# Fitting a minibinder to a PqqD family protein

The surface our binder covers is a patch of β-strands and adjoining loops on a bacterial PqqD family protein, where hydrophobic side chains lie among charged ones. The 88-residue minibinder meets it with its first helix and third strand. All structures and binding effects described here are inferred by computation, not observed in experiments.

Target sequence: MRYLRHPELRFTAVEGEGVVLHLGTRRYFTVSESGLAVLEALAAPRTLEELVPVVLSRYEVAPERAARSVRDFLERCLTAELLAVEQVG

Starting binder: GKLRIKFKVFADLSEEEFEEVREKAKKVAEAIRKLRKELTGKEEELEWEVTAYSAPKELKDKIIEFVSSDGYLLFRVGDFYLPVEVIN

Modelled complex:
């Protein structure tokens, strides 16, 4: 399964964190520094396994904790309509 | 026109911590106004406030939630109370 950032997102940084606007829903979100890094990586389709190193390269965290955090973040992003799931085609 | 942003913080904050939250909330509110100006060309009069509530025991993180007249929502992550990242 590959994830992709929704094409209608706009970003600005506030002290290392991100403020995200979804143009379609007109909703605003903040994301942590790690969340912003994940969303930036999702400018191209990525699997969960490809996203975990993004967190590991920036933070001292156990791989299992990083994987759980990324998975939870992605699920919340899906609920907030910040992502698309790439269909295999 | 007016841009009104309400921040809800679910945490037991000291006065010093509350002031830190207020300062960050101001910067977030200004960033939202800037994004809206970039998209619309419109300079908006900014009104914002922060209200703190005791954290529900089941929450694992500080959550900052706001509702504006435009229906947007912010969630904050970064409190060690919750091991799970929440989109703020």
């Amino acid at each position: 399964m590959r994830y992709l950032r929704h094409p209608e997102l706009r970003f600005t940084a506030v002290e290392g964190e991100g403020v995200v606007l979804h143009l379609g829903t007109r909703r605003y979100f903040t994301v942590s520094e790690s969340g912003l890094a994940v969303l930036e990586a999702l400018a191209a389709p990525r699997t969960l396994e490809e996203l975990v190193p993004v967190v590991l390269s920036r933070y001292e965290v156990a791989p299992e904790r990083a994987a759980r955090s990324v998975r939870d973040f992605l699920e919340r992003c899906l609920t907030a309509e910040l992502l698309a799931v790439e269909q295999v085609g | 026109g007016k841009l009104r942003i309400k921040f809800k913080v679910f945490a037991d904050l000291s006065e010093e911590e509350f002031e830190e939250v207020r300062e960050k909330a101001k910067k977030v509110a200004e960033a939202i106004r800037k994004l809206r100006k970039e998209l619309t060309g419109k300079e908006e009069e900014l009104e914002w406030e922060v209200t703190a509530y005791s954290a529900p025991k089941e929450l694992k993180d500080k959550i900052i939630e706001f509702v504006s007249s435009d229906g947007y929502l912010l969630f904050r992550v970064g409190d060690f109370y919750l091991p799970v990242e929440v989109i703020n």

At the outset, binder Lys24 and Lys27 form salt bridges with target Glu17 and Glu15, respectively. Further along helix 1, Ile32 and Arg36 rest on target Tyr28, Leu35 on target Thr12, and Leu39 on target Leu21 and Leu23. In strand 3, the Phe75 backbone hydrogen-bonds to target Thr30.

All mutations are in the binder. Each mutant is built from and compared with the template, the best design so far.

## 1. What do p.Leu35Ile and p.Val86Ala do to the starting design?

The mutant ranks about the same, so the template stays. Leu35 lies against target Thr12, while Val86, in strand 4, has no stable contact. The mutant cannot be placed reliably on the target, which leaves the fit of either new side chain unknown.

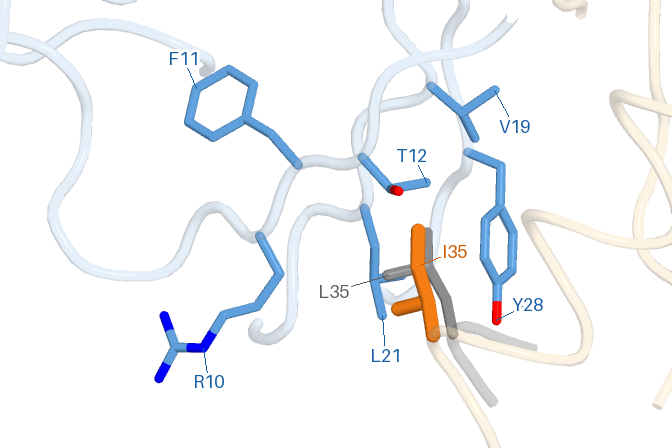
p.Leu35Ile near target Thr12, Val19 and Leu21, with the old side chain gray, the new one orange and target residues blue. In every panel, a dashed line is a polar contact in that particular model; the text follows the consensus of the predictions, so the two can differ.

## 2. How does helix 1 take p.Lys24Glu, p.Lys27Arg and p.Leu39Trp?

Predicted binding is essentially unchanged, and the template is kept. The binder shifts, and Glu24 puts a negative charge beside target Glu17 where there was a salt bridge. Arg27 keeps the bridge to target Glu15 and reaches Val14, while Trp39 extends from target Leu21 and Leu23 to Arg26. Extra packing may offset the repulsion.

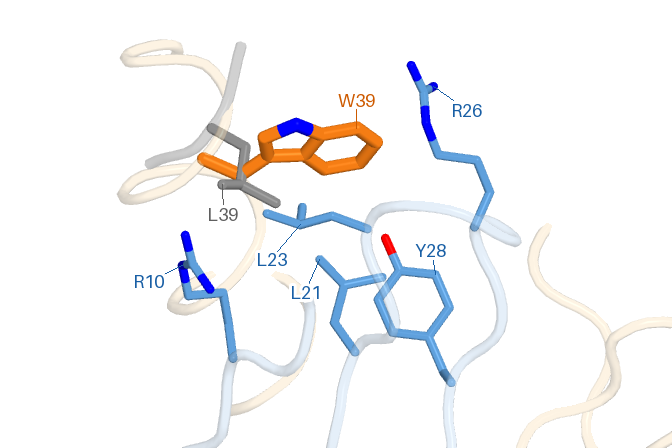
p.Leu39Trp beside target Leu21, Leu23 and Arg26.

## 3. What follows from p.Leu59Glu and p.Phe66Asn in helix 2?

This mutant ranks far better and becomes the template. Both mutations trade a hydrophobic side chain for a polar one, and neither site holds a contact with the target before or after.

The binder does settle differently. Its Leu35 gains target Leu21 as its Leu39 loses that contact, and its Glu38 now lies against target Arg10 and forms a salt bridge. The benefit plausibly comes through this new seating, though neither mutation can be credited alone.

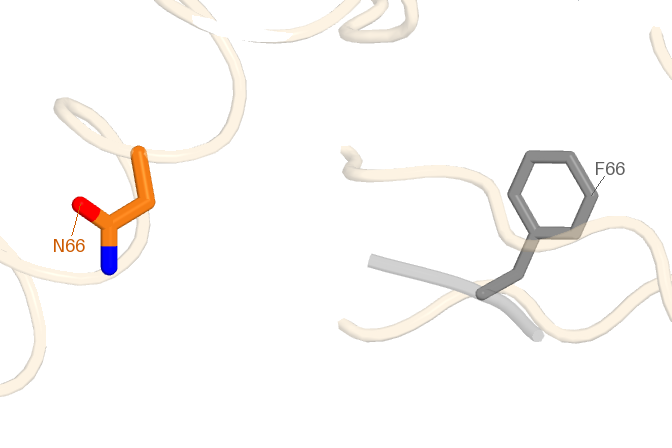
p.Phe66Asn, with the old binder overlaid on the new pose and no target residue near enough to draw.

## 4. Do p.Glu43Asp and p.Trp48Tyr make a difference?

They are expected to hurt and are dropped. These conservative changes, in a loop and strand 2, lie off the interface. The pose moves, but no particular contact explains the decline.

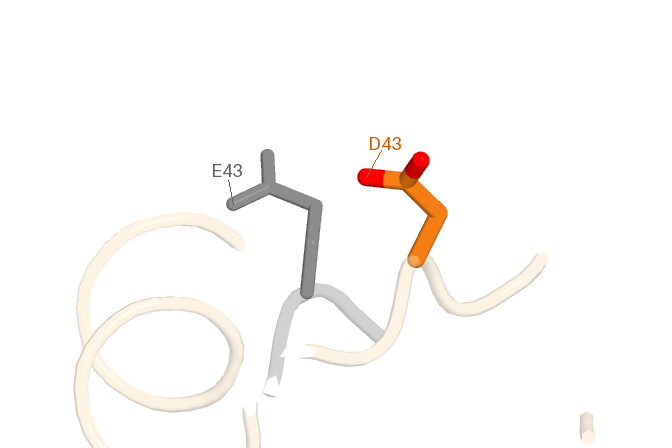
p.Glu43Asp, with no target residue within drawing range.

## 5. What about p.Asp12Glu with p.Ser69Lys?

The ranking holds level, as does the template. One mutation lengthens an acidic loop residue and the other adds a positive charge to helix 2, but neither site engages the target in either design.

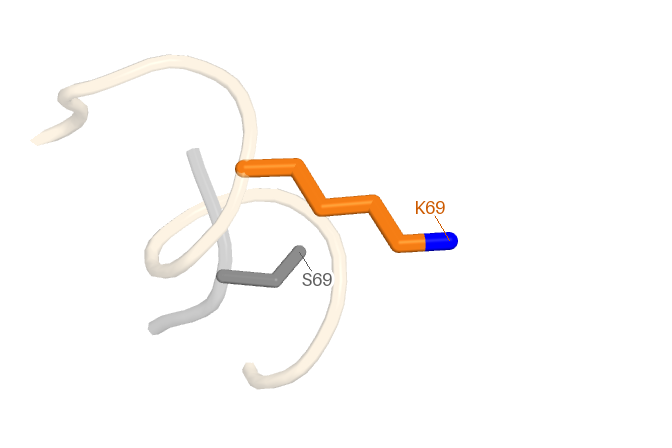
p.Ser69Lys, with no target residue close enough to show.

## 6. How does p.Lys8Leu combine with p.Asp12Glu and p.Glu43Asp?

Predicted binding is weaker, and the mutant is set aside. Position 8, in strand 1, stays clear of the target, as do both loop sites. Yet the binder moves, and its Glu38 loses both packing and salt bridge with target Arg10, a possible cause. Both mutants carrying p.Glu43Asp shift and decline, although neither isolates it.

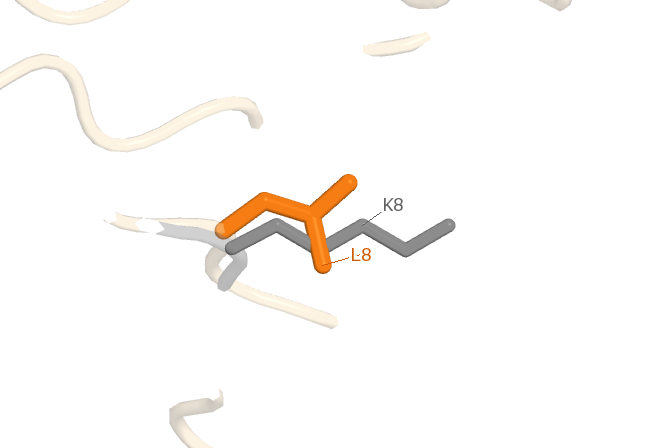
p.Lys8Leu, with the old binder superimposed on the new pose and no target residue in range.

## 7. Where do p.Lys42Glu, p.Trp48Tyr and p.Pro83Leu lead?

They lead to a mutant that ranks better, and all three enter the template. The sites, in a loop, strand 2 and strand 4, make no lasting target contact. Elsewhere, binder Lys24 gains a salt bridge to target Glu15 alongside the one to Glu17, which may contribute. Since p.Trp48Tyr also appears in mutant 4, its own effect remains unclear.

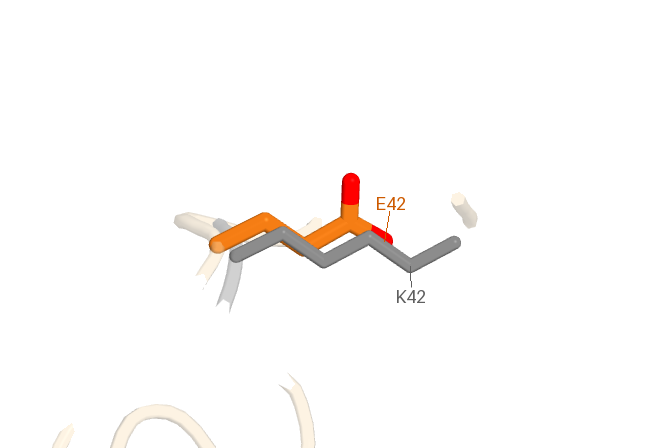
p.Lys42Glu, too far from the target for any of its residues to be drawn.

## 8. What happens with p.Leu39Ala and p.Arg76Ser?

The pair ranks worse and is not kept. In the template, Leu39 spans target Leu23 and Arg26, whereas the short alanine reaches only Leu23. Neighboring binder Glu38 also loses its hold on target Arg10 and Leu23. In strand 3, Ser76 retains the backbone hydrogen bond to target Glu17 and adds another, apparently too little to compensate.

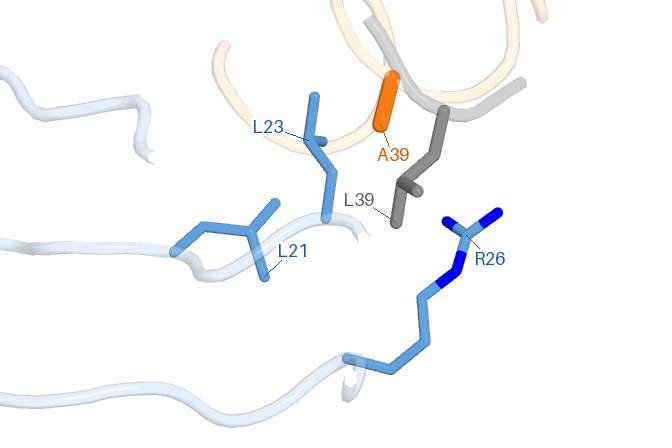
p.Leu39Ala facing target Leu21, Leu23 and Arg26.

## 9. How do p.Leu35Met and p.Phe75Leu compare with the template?

Their predicted binding is weaker, so the template stands. Met35 fills the same site as leucine, among target Arg10, Phe11, Thr12, Val19 and Leu21. Leu75 keeps target Glu17 and Thr30 but misses Val19, which the larger phenylalanine ring covers. Binder Val28 gains packing on target Val14, but binder Lys24 loses its bridge to target Glu15. Either loss could matter.

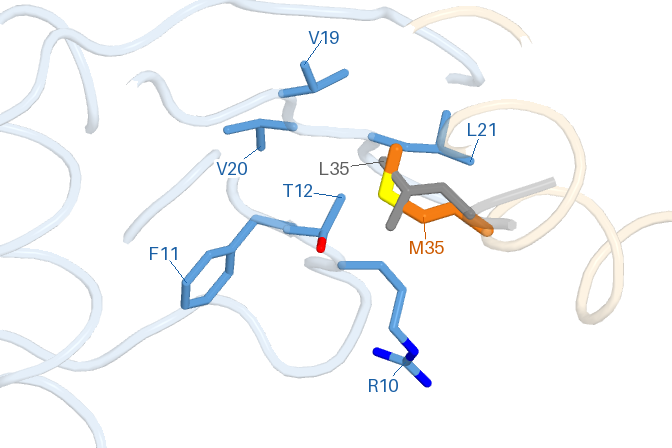
p.Leu35Met among target Arg10, Phe11, Thr12, Val19 and Leu21.

## 10. What is the effect of p.Lys34Pro, p.Glu38Gln and p.Leu74Tyr?

Together they are expected to hurt, and none is adopted. Neutral Gln38 hydrogen-bonds to target Arg10 but gives up the salt bridge and the contact with target Leu23. Pro34 loses lysine's glancing touch on target Thr12 and, lacking an amide hydrogen, may disturb helix 1. Tyr74 preserves the backbone bond to target Thr30. Meanwhile, binder Arg36 releases target Tyr28 and binder Leu73 leaves target Thr30, so several causes are plausible.

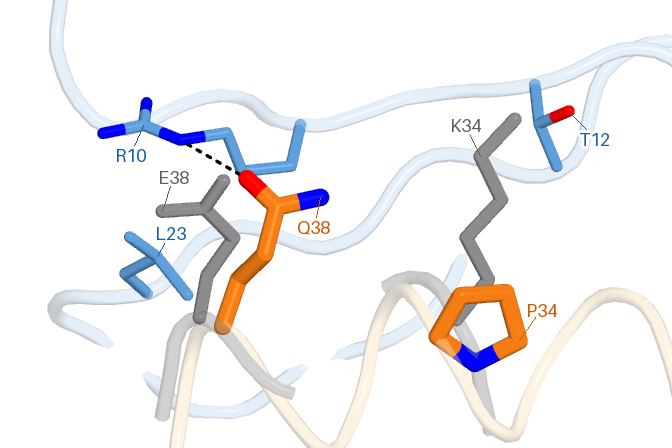
p.Glu38Gln and p.Lys34Pro near target Arg10, Thr12 and Leu23.

## 11. How does the binder respond to p.Lys24Arg, p.Leu35Ile and p.Leu39Gly?

It ranks worse, leaving the template in place. Arg24 keeps the bridges to target Glu15 and Glu17 but loses Val14, and Ile35 matches leucine's contacts. Gly39, with no side chain, loses target Arg26 and only grazes Arg10 and Leu23. As with alanine at 39, binder Glu38 comes away from target Arg10 and Leu23, suggesting that bulk here supports its neighbor.

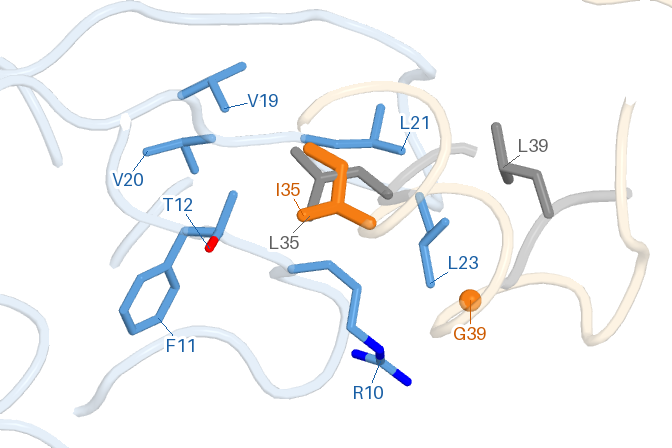
p.Leu35Ile and p.Leu39Gly opposite target Arg10, Thr12, Val19, Leu21 and Leu23.

## 12. What comes of pairing p.Glu38Met with p.Leu39Val?

Predicted binding is far weaker, and the pair is discarded. Uncharged Met38 merely brushes target Arg10 and leaves Leu23, while the shorter Val39 keeps target Leu23 but falls short of Arg26. Losing charge pairing and packing at adjacent positions probably loosens this end of the helix.

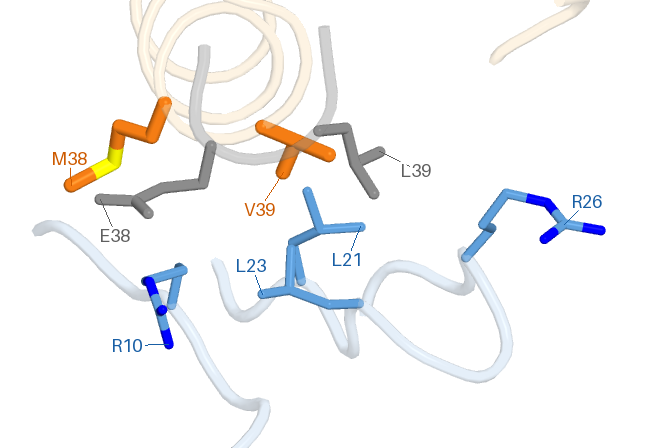
p.Leu39Val and p.Glu38Met near target Arg10, Leu23 and Arg26.

## 13. How do p.Lys24Val, p.Val28Ile and p.Glu38His fare?

They rank worse and are not carried forward. Val24 touches target Glu15 but loses Val14 and cannot form lysine's salt bridges. His38 lies against target Arg10 and Leu23, again without a bridge. Ile28, like valine, only skims target Val14, which binder Phe75 now reaches. The pattern suggests that packing does not replace complementary charge.

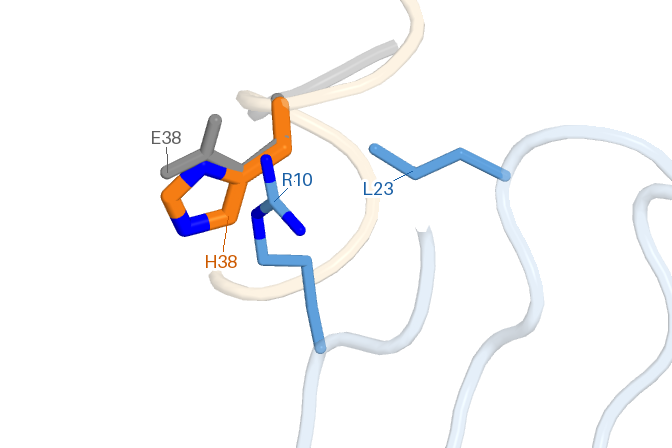
p.Glu38His beside target Arg10 and Leu23.

## 14. What do p.Leu73Tyr and p.Phe75Arg bring to strand 3?

The mutant ranks far worse, and the template is retained. Arg75 makes a salt bridge to target Glu17 and a hydrogen bond to the target Val14 backbone. However, both new residues lose hydrophobic target Val19, although binder Ala31 picks it up. Target Glu17 also loses its bridge to binder Lys24 and its bond to the binder Arg76 backbone, and binder Glu38 leaves target Leu23. The new polar contacts seem to displace more useful ones.

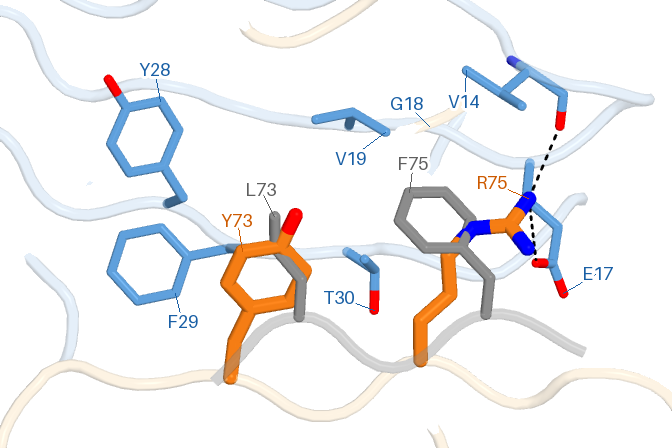
p.Phe75Arg and p.Leu73Tyr near target Val14, Glu17, Val19, Tyr28 and Thr30.

## 15. What results from p.Ile64Val, p.Val67Ala and p.Phe80His?

The trio is expected to help, and this mutant becomes the template. Two helix 2 side chains shrink and a strand 4 ring becomes more polar, all off the interface. The only contact change is that binder Leu73 loses target Thr30, which does not explain the gain.

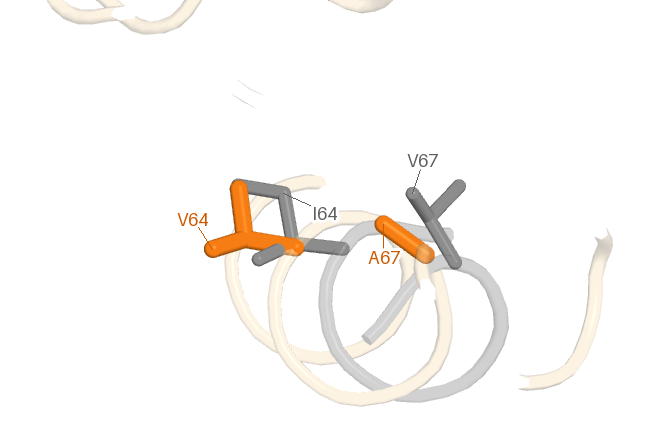
p.Ile64Val and p.Val67Ala, with no target residue near enough to appear.

## 16. How do p.Lys24Ile, p.Glu38Trp and p.Phe75Tyr play out?

Predicted binding weakens, so the template remains. Ile24 touches target Glu15 but forfeits Val14 and the bridges to Glu15 and Glu17. Trp38 covers target Arg10 and Leu23 without pairing charges. Tyr75 keeps phenylalanine's contacts and adds packing and a backbone-directed hydrogen bond at target Val14, while binder Arg76 loses its bond to target Glu17. The missing salt bridges may mask any benefit from tyrosine.

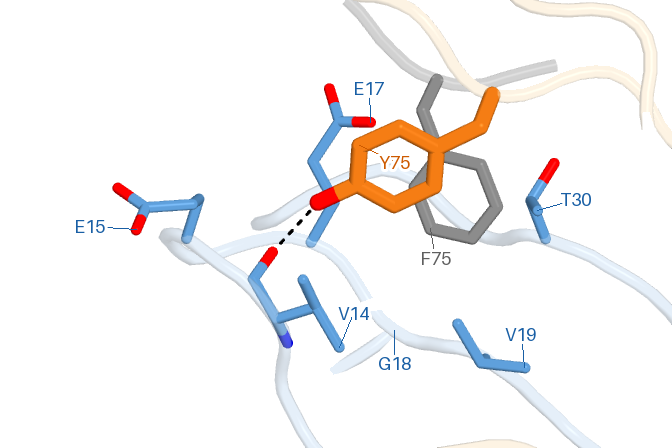
p.Phe75Tyr among target Val14, Glu17, Val19 and Thr30.

## 17. What changes with p.Lys24Phe, p.Leu74Phe and p.Arg76Lys?

This combination ranks far worse and is left behind. Phe24 rests on target Val14 and Glu15 but forms no salt bridge, and Lys76 scarcely touches target Glu17, losing the backbone bond. Phe74 keeps its backbone bond to target Thr30, which binder Leu73 regains. Releasing target Glu17 from both helix and strand is a likely reason for the drop.

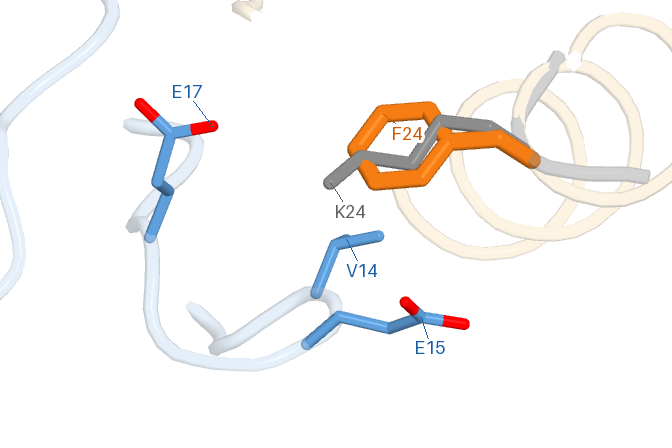
p.Lys24Phe beside target Val14, Glu15 and Glu17.

## What this target asks of a binder

The best design is mutant 15, which includes the mutations of mutants 3 and 7. It ranks far better than the start, and its interface is predicted with confidence.

Final binder: GKLRIKFKVFADLSEEEFEEVREKAKKVAEAIRKLRKELTGEEEELEYEVTAYSAPKEEKDKIVENASSDGYLLFRVGDHYLLVEVIN

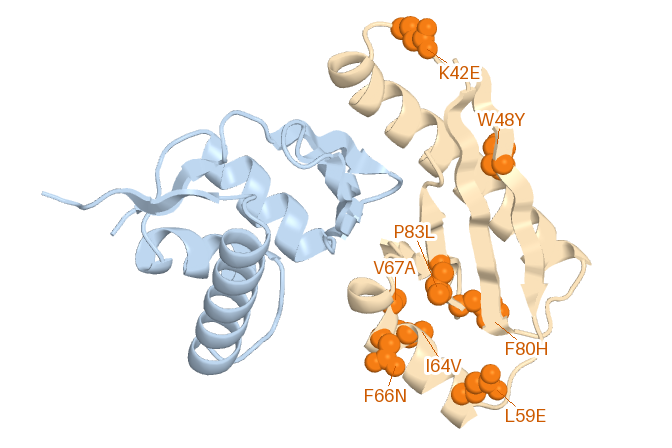
The final complex, with the target pale blue, the binder pale orange and side chains that differ from the start as orange spheres.

The predictions favor complementary charges along helix 1: binder Lys24 and Lys27 by target Glu15 and Glu17, and binder Glu38 against target Arg10. Between these, binder Leu35 fills the site around target Val19 and Leu21. Position 39 appears to need at least leucine's bulk to span target Leu23 and Arg26. Binder Ile32, Arg36, Leu73 and Val86 gather around target Tyr28.

In strand 3, the models favor backbone hydrogen bonds from binder Leu74 to target Thr30 and from binder Arg76 to target Glu17, with the hydrophobic ring of binder Phe75 over target Val19.

They argue against uncharged residues at binder positions 24 and 38, small ones at 39, and strand changes that uncover target Val19 or release target Glu17. These preferences remain inferences, because every mutant combines mutations. None of the retained mutations contacts the target steadily, so the predictions favor preserving the interface side chains while exploring the scaffold that positions them.